Scientist: The target is an N-acetyltransferase from Muribaculaceae: MKPEFIKITSHESMPISILSLYLLAFPADERRPCHHLFSLIDGGEPAFDFRVIYAGGRIAGFVTTWDSGEFLYIEHFATLDHMRGNGIGGAVIERLREESDKPLLLEVELPDSGPMAVRRIDFYRRHGLEPRYSFEYMQPPYASGLNPLPMVLMTSGDIDLDSAREFLYSRVYKARG

The starting design is a 66-residue minibinder: KNNTEPKTREELIEQIQELVKIELDRVKKRLSNAKDEETREEVIEEIIKELKLLFNIIEKKLAEFE

Backbone model:
């Protein structure tokens, strides 16, 4: 099944099921407040894309990305439960790898966080990303009153991880729209 | 749970109830983590902005079901 992406440029275009997925799939410390997300979407930040994923004409999930110029950062990626088991998650990652020559970058919970974290790491490894365990990384809080989180960076190629951290800290986690 | 787009006004109301519960839990967490008055005021201002935008989305989605 081949995914299709529809970029949204107004938060009002976001399907309610996708907003629900964003809120349910990501713990409070791992996502930006909705008003920051909506301002990013509405403000047209050139590096940022919010894309709804369709498969077979049905809503399948969403993915948000930041194009740094050197790599494509996958900030949030989730698929709807009824689309699980169709290979849609892998097809999305492979589509993102095919869109450009840039390596992918993402953050995952440490493997000692539990079996779900291990399964997620294994999933991304099957799609050509490797965890960079020797690079200690702390996700900054998205907003006041939220916690920083230790994370592992995963990449699909060579990325200068100090430069990547600078981009994430200065652009992604400070974005307000 | 309600991961499909609602087909009826009643289904939309159920999804809205779930969204409100999730955001209330987030509000509780942010307030409990605010250790001083300045941070607490900032968090409250952000919460108000968030709720206003959420209510605007809810109003628009409800209008789609007449």

Where do they meet?

Colleague: The binder's two helices and N-terminal loop cover a largely helical site. The target offers hydrophobic I16, L19, L23, L24 and F38, polar S17, S20 and H35, charged E12, D29 and R31, and a loop around S144. All structures and binding changes here are computed rather than measured.

Scientist: Does binding survive I22H in the binder's first helix?

Colleague: Yes, it is predicted to stay about level. Isoleucine rests against target L23 and L24. Histidine keeps L24 and hydrogen-bonds to the L23 backbone, perhaps an even trade. We keep the starting design.

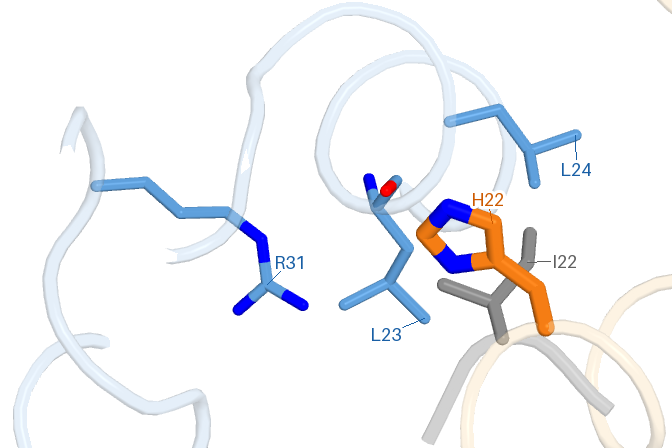
I22H near target L23, L24 and R31, with the old side chain gray, the new one orange and target residues blue. Only one of the repeated predictions is pictured each time, with dashes for its possible hydrogen bonds; the text goes by what most predictions agree on, which may be fewer bonds.

Scientist: Does L54D, in the second helix, bind more tightly than the starting design?

Colleague: No, less tightly in the prediction, with no reliable placement on the target. The leucine only grazes target L19, so lost contact explains little. Aspartate may put a charge in greasy surroundings or unsettle the helix. Leucine stays.

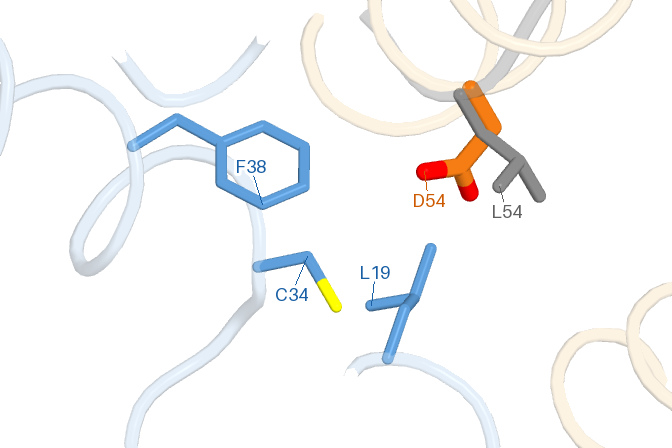
L54D with target L19, C34 and F38.

Scientist: Does E23R/R26W/E50M reduce affinity?

Colleague: Yes, predicted affinity falls, and the binding mode becomes uncertain. Binder E23 originally forms a salt bridge with target R31, which arginine could repel. Binder R26 hydrogen-bonds to the backbone of target A28 and R31, and binder E50 to target C34 and H35. Any of these changes could be responsible, and none is kept.

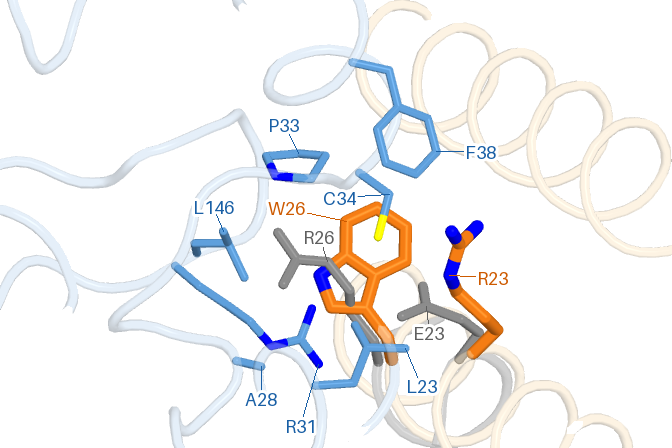
R26W and E23R laid onto the earlier pose, with target L23, A28, R31, P33, C34, F38 and L146.

Scientist: Is binding intact after E5D/R30K/E50L?

Colleague: Yes, about as strong in the model, but in a different pose. Binder positions 5 and 30 lose their hydrogen bonds around target S17 and S144 and find no stable partners. Binder L50 lies against target I16, where the glutamate met P33, C34 and H35. The shift makes individual mutations hard to judge, and the starting design stands.

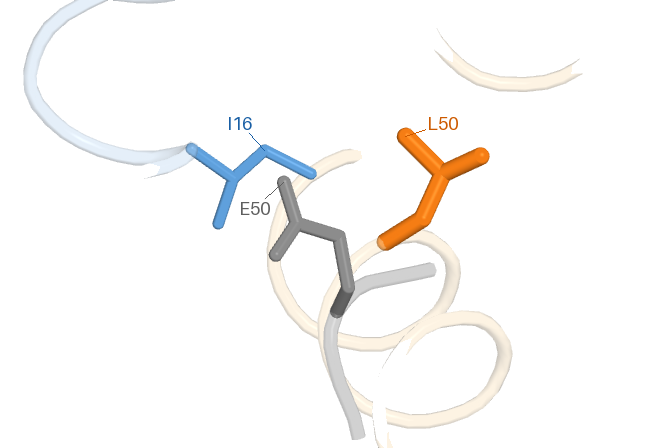
E50L near target I16, with the old binder laid onto the new pose.

Scientist: Does the I57Y mutant hold the target more tightly?

Colleague: Yes, far more tightly, by prediction. Isoleucine, in the second helix, touches target H11 and F38. Tyrosine keeps F38, adds target I16 and L19, and hydrogen-bonds to the backbone of target M14 and I16. A ring that covers hydrophobic surface while its hydroxyl reaches backbone seems well suited here. This becomes the best design so far.

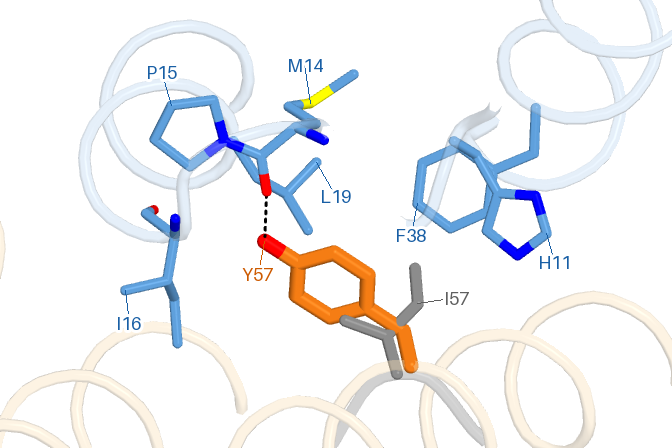
I57Y among target H11, M14, P15, I16, L19 and F38.

Scientist: Does adding L19I to the binder lower affinity?

Colleague: No, it raises predicted affinity. The leucine, in the first helix, contacts target I16, L19 and L23. Isoleucine retains these and adds target S20, while binder E18 picks up target L24. Branching closer to the backbone may fit this surface better. We carry it forward.

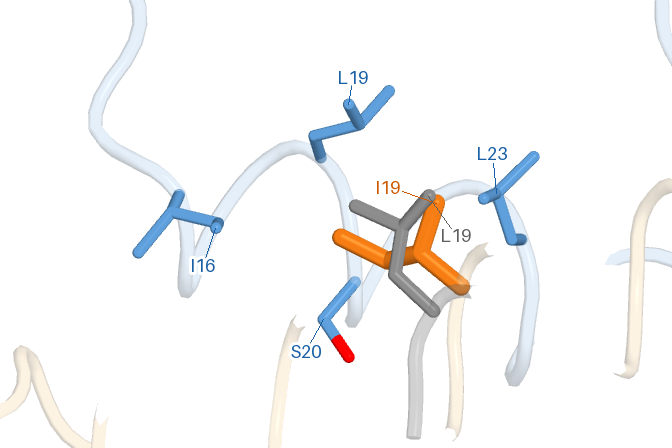
L19I facing target I16, L19, S20 and L23.

Scientist: Does binding withstand E46S/L53I?

Colleague: Yes, and it is expected to improve. In the second helix, position 46 only brushes the area around target H35 with either side chain. Binder I53 reaches target F38 as well as the H35 that leucine touched. That extra packing may help, though the two effects can't be separated. Both join the best design so far.

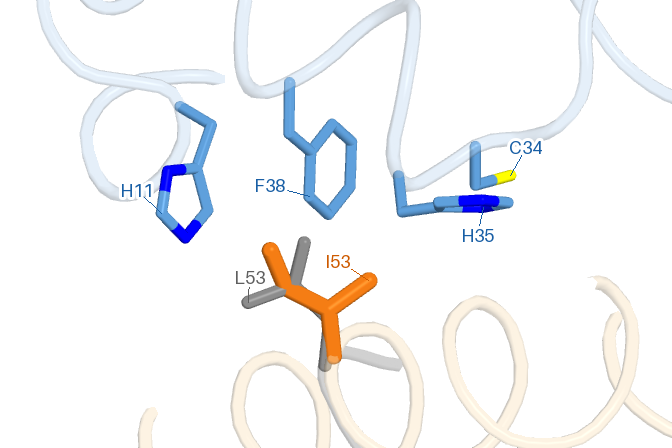
L53I beside target H11, C34, H35 and F38.

Scientist: Is L12T/E50M/K60E a tighter binder than that?

Colleague: No, it is predicted to be far weaker, with no dependable pose. Binder L12 had packed against target I16, and binder E50 against target P33, C34 and H35. Binder K60 had a salt bridge with target E12, so glutamate there could turn attraction into repulsion. The blame can't be assigned to one mutation, and all are dropped.

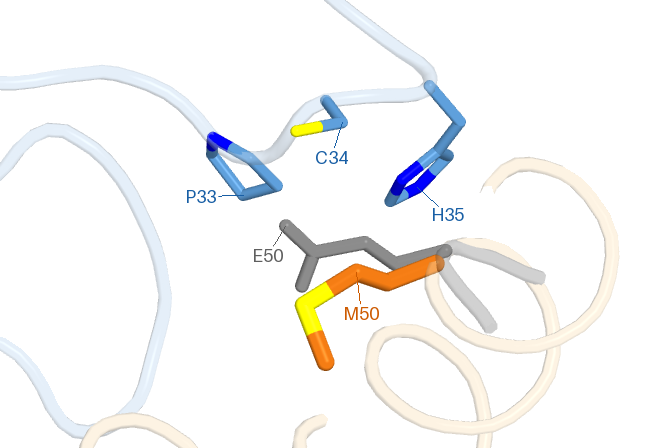
E50M laid onto the earlier pose, with target P33, C34 and H35.

Scientist: Does E18L/Y57S cost affinity?

Colleague: Yes, a great deal in the model. Binder E18 only skims target L24, and leucine finds no lasting contact. Binder S57 just grazes target H11 and F38, giving up tyrosine's packing and backbone hydrogen bonds. That is the likelier cause, given I57Y: serine has a hydroxyl but lacks the reach. Neither is kept.

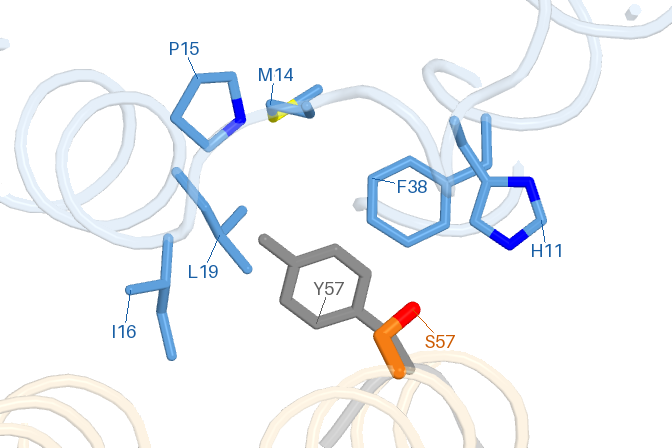
Y57S with target H11, M14, P15, I16, L19 and F38.

Scientist: Does binding come through N3Y/K61N intact?

Colleague: Yes, the prediction is about the same. In the binder's loop, position 3 moves from target L80 to S20 and L24. Position 61 exchanges hydrogen bonds to the backbone of target E12 and M14 for contact with target I16. Gains and losses may cancel, and the best design so far is unchanged.

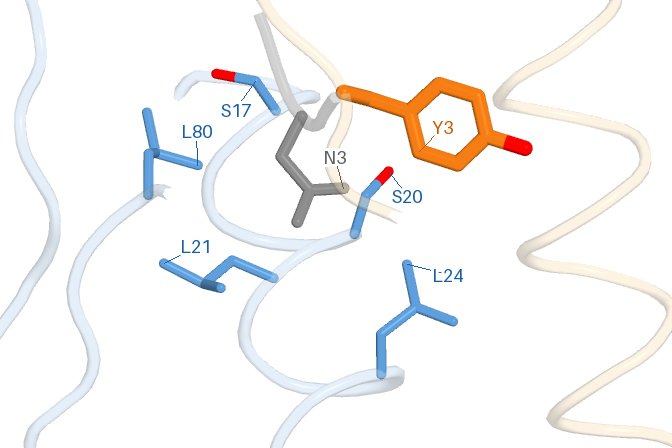
N3Y near target S17, S20, L21, L24 and L80.

Scientist: Does N3I/Q15L/R26S bind more tightly than that design?

Colleague: Yes, it is modelled as tighter. Binder I3 keeps target L80 and adds S17, S20, L21 and L24, a leucine-rich patch that plausibly suits it. Binder L15 stays against target I16 and S17, losing glutamine's hydrogen bond to target S20. Binder S26 gives up arginine's backbone bonds but hydrogen-bonds to target R31, without crowding it with another positive charge. No one mutation can claim the gain, and all three go forward.

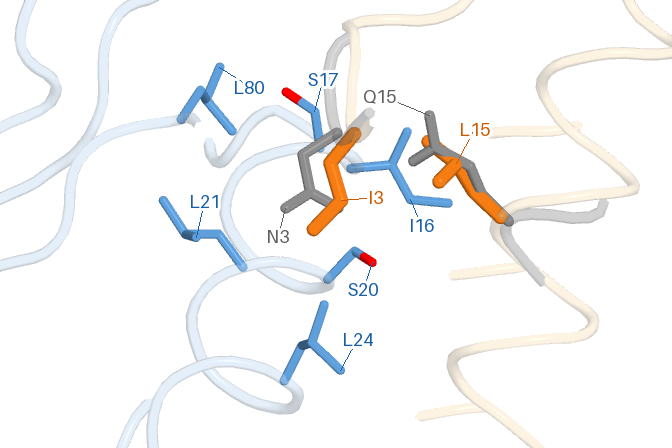
N3I and Q15L with target I16, S17, S20, L21, L24 and L80.

Scientist: Does L12A/I16F/I53W on the binder reduce affinity?

Colleague: No, computed affinity hardly moves. Binder A12 nearly lets go of target I16, while binder F16 packs against it more than isoleucine did. Binder W53 adds target H11 to H35 and F38, but binder I19 and Y57 lose target I16. The packing seems merely redistributed, so we keep none of these.

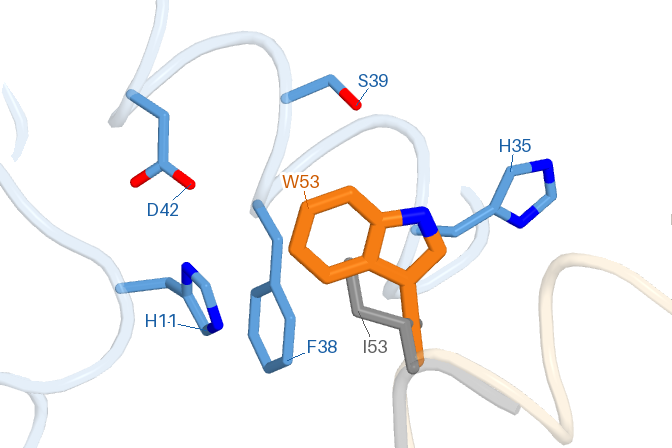
I53W with target H11, H35, F38, S39 and D42.

Scientist: Does binding hold up under I19F?

Colleague: No, it is predicted to weaken. Phenylalanine keeps target L19 and L23 but loses isoleucine's contacts with target I16 and S20. Binder S26 also loses its hydrogen bond to target R31. The ring may be too bulky for a spot that accepts leucine and favors isoleucine, so isoleucine stays.

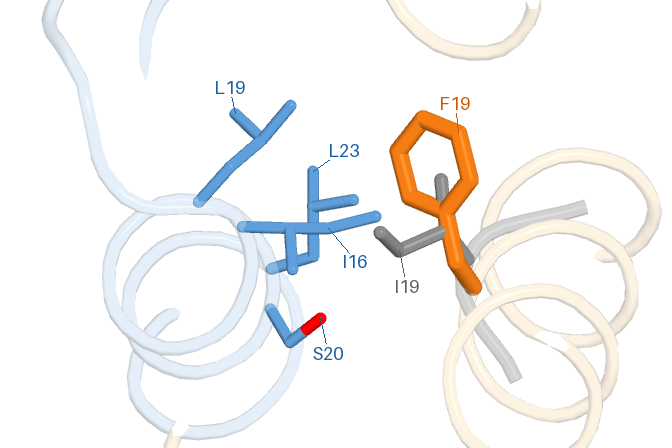
I19F against target I16, L19, S20 and L23.

Scientist: Does the K1S mutant bind more tightly?

Colleague: No, about as tightly in the model. The binder's terminal lysine leans on target L24, whereas serine only brushes target L24 and D81. That contact appears to matter little, and the mutation is not adopted.

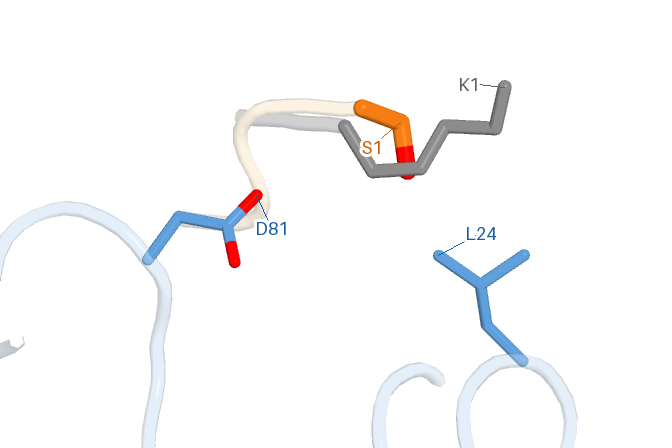
K1S near target L24 and D81.

Scientist: Does K1S/T39S/E50T lower affinity?

Colleague: No, predicted affinity is much the same. Binder S1 grazes target D81, and position 39 has no consistent contact before or after. Binder T50 keeps a hydrogen bond to target H35 but loses glutamate's packing and backbone bonds around target P33, C34 and H35. Those seem dispensable here. These mutations are also left out.

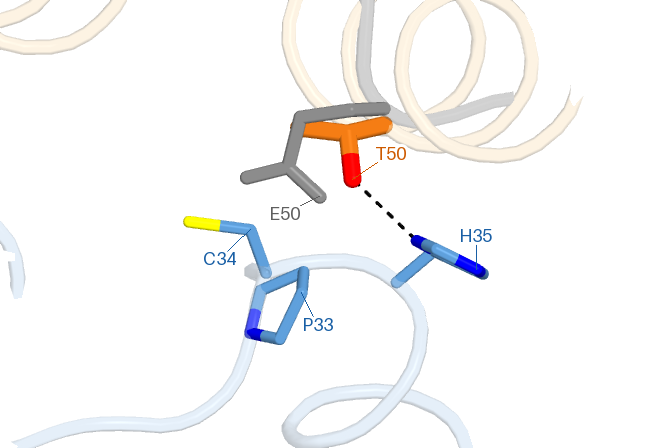
E50T beside target P33, C34 and H35.

Scientist: Which design is best overall?

Colleague: The one carrying N3I/Q15L/L19I/R26S/E46S/L53I/I57Y, with a confidently modelled interface and far stronger predicted binding than the start: KNITEPKTREELIELIQEIVKIELDSVKKRLSNAKDEETREEVIESIIKELKILFNYIEKKLAEFE

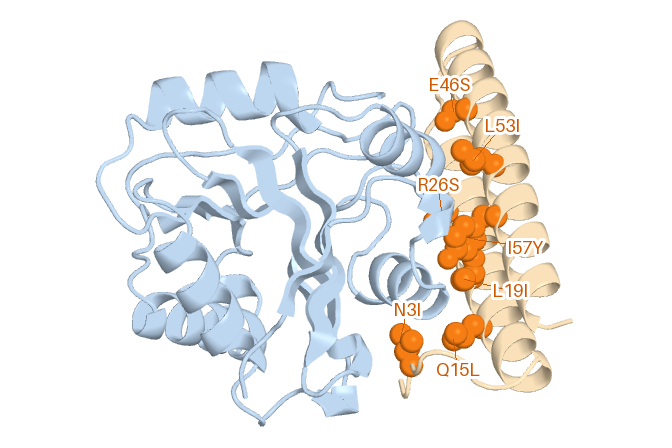
The whole final complex, with the target pale blue, the binder pale orange and side chains that differ from the start as orange spheres.

Scientist: So what does this target want from a binder?

Colleague: The predictions most clearly favor tyrosine at binder position 57, spanning target I16, L19 and F38 and bonding to backbone, and isoleucine at 19, against target I16, L19, S20 and L23. With evidence only from combined mutations, they also favor aliphatic side chains at 3, 15 and 53, and serine at 26 and 46.

The favored design retains salt bridges from binder E23, K29 and K60 to target R31, D29 and E12, and a hydrogen-bonding partner for target H35 at binder position 50. The predictions argue against aspartate at 54 and phenylalanine at 19, and, less directly, against serine at 57, methionine at 50 and charge reversals at 23 or 60.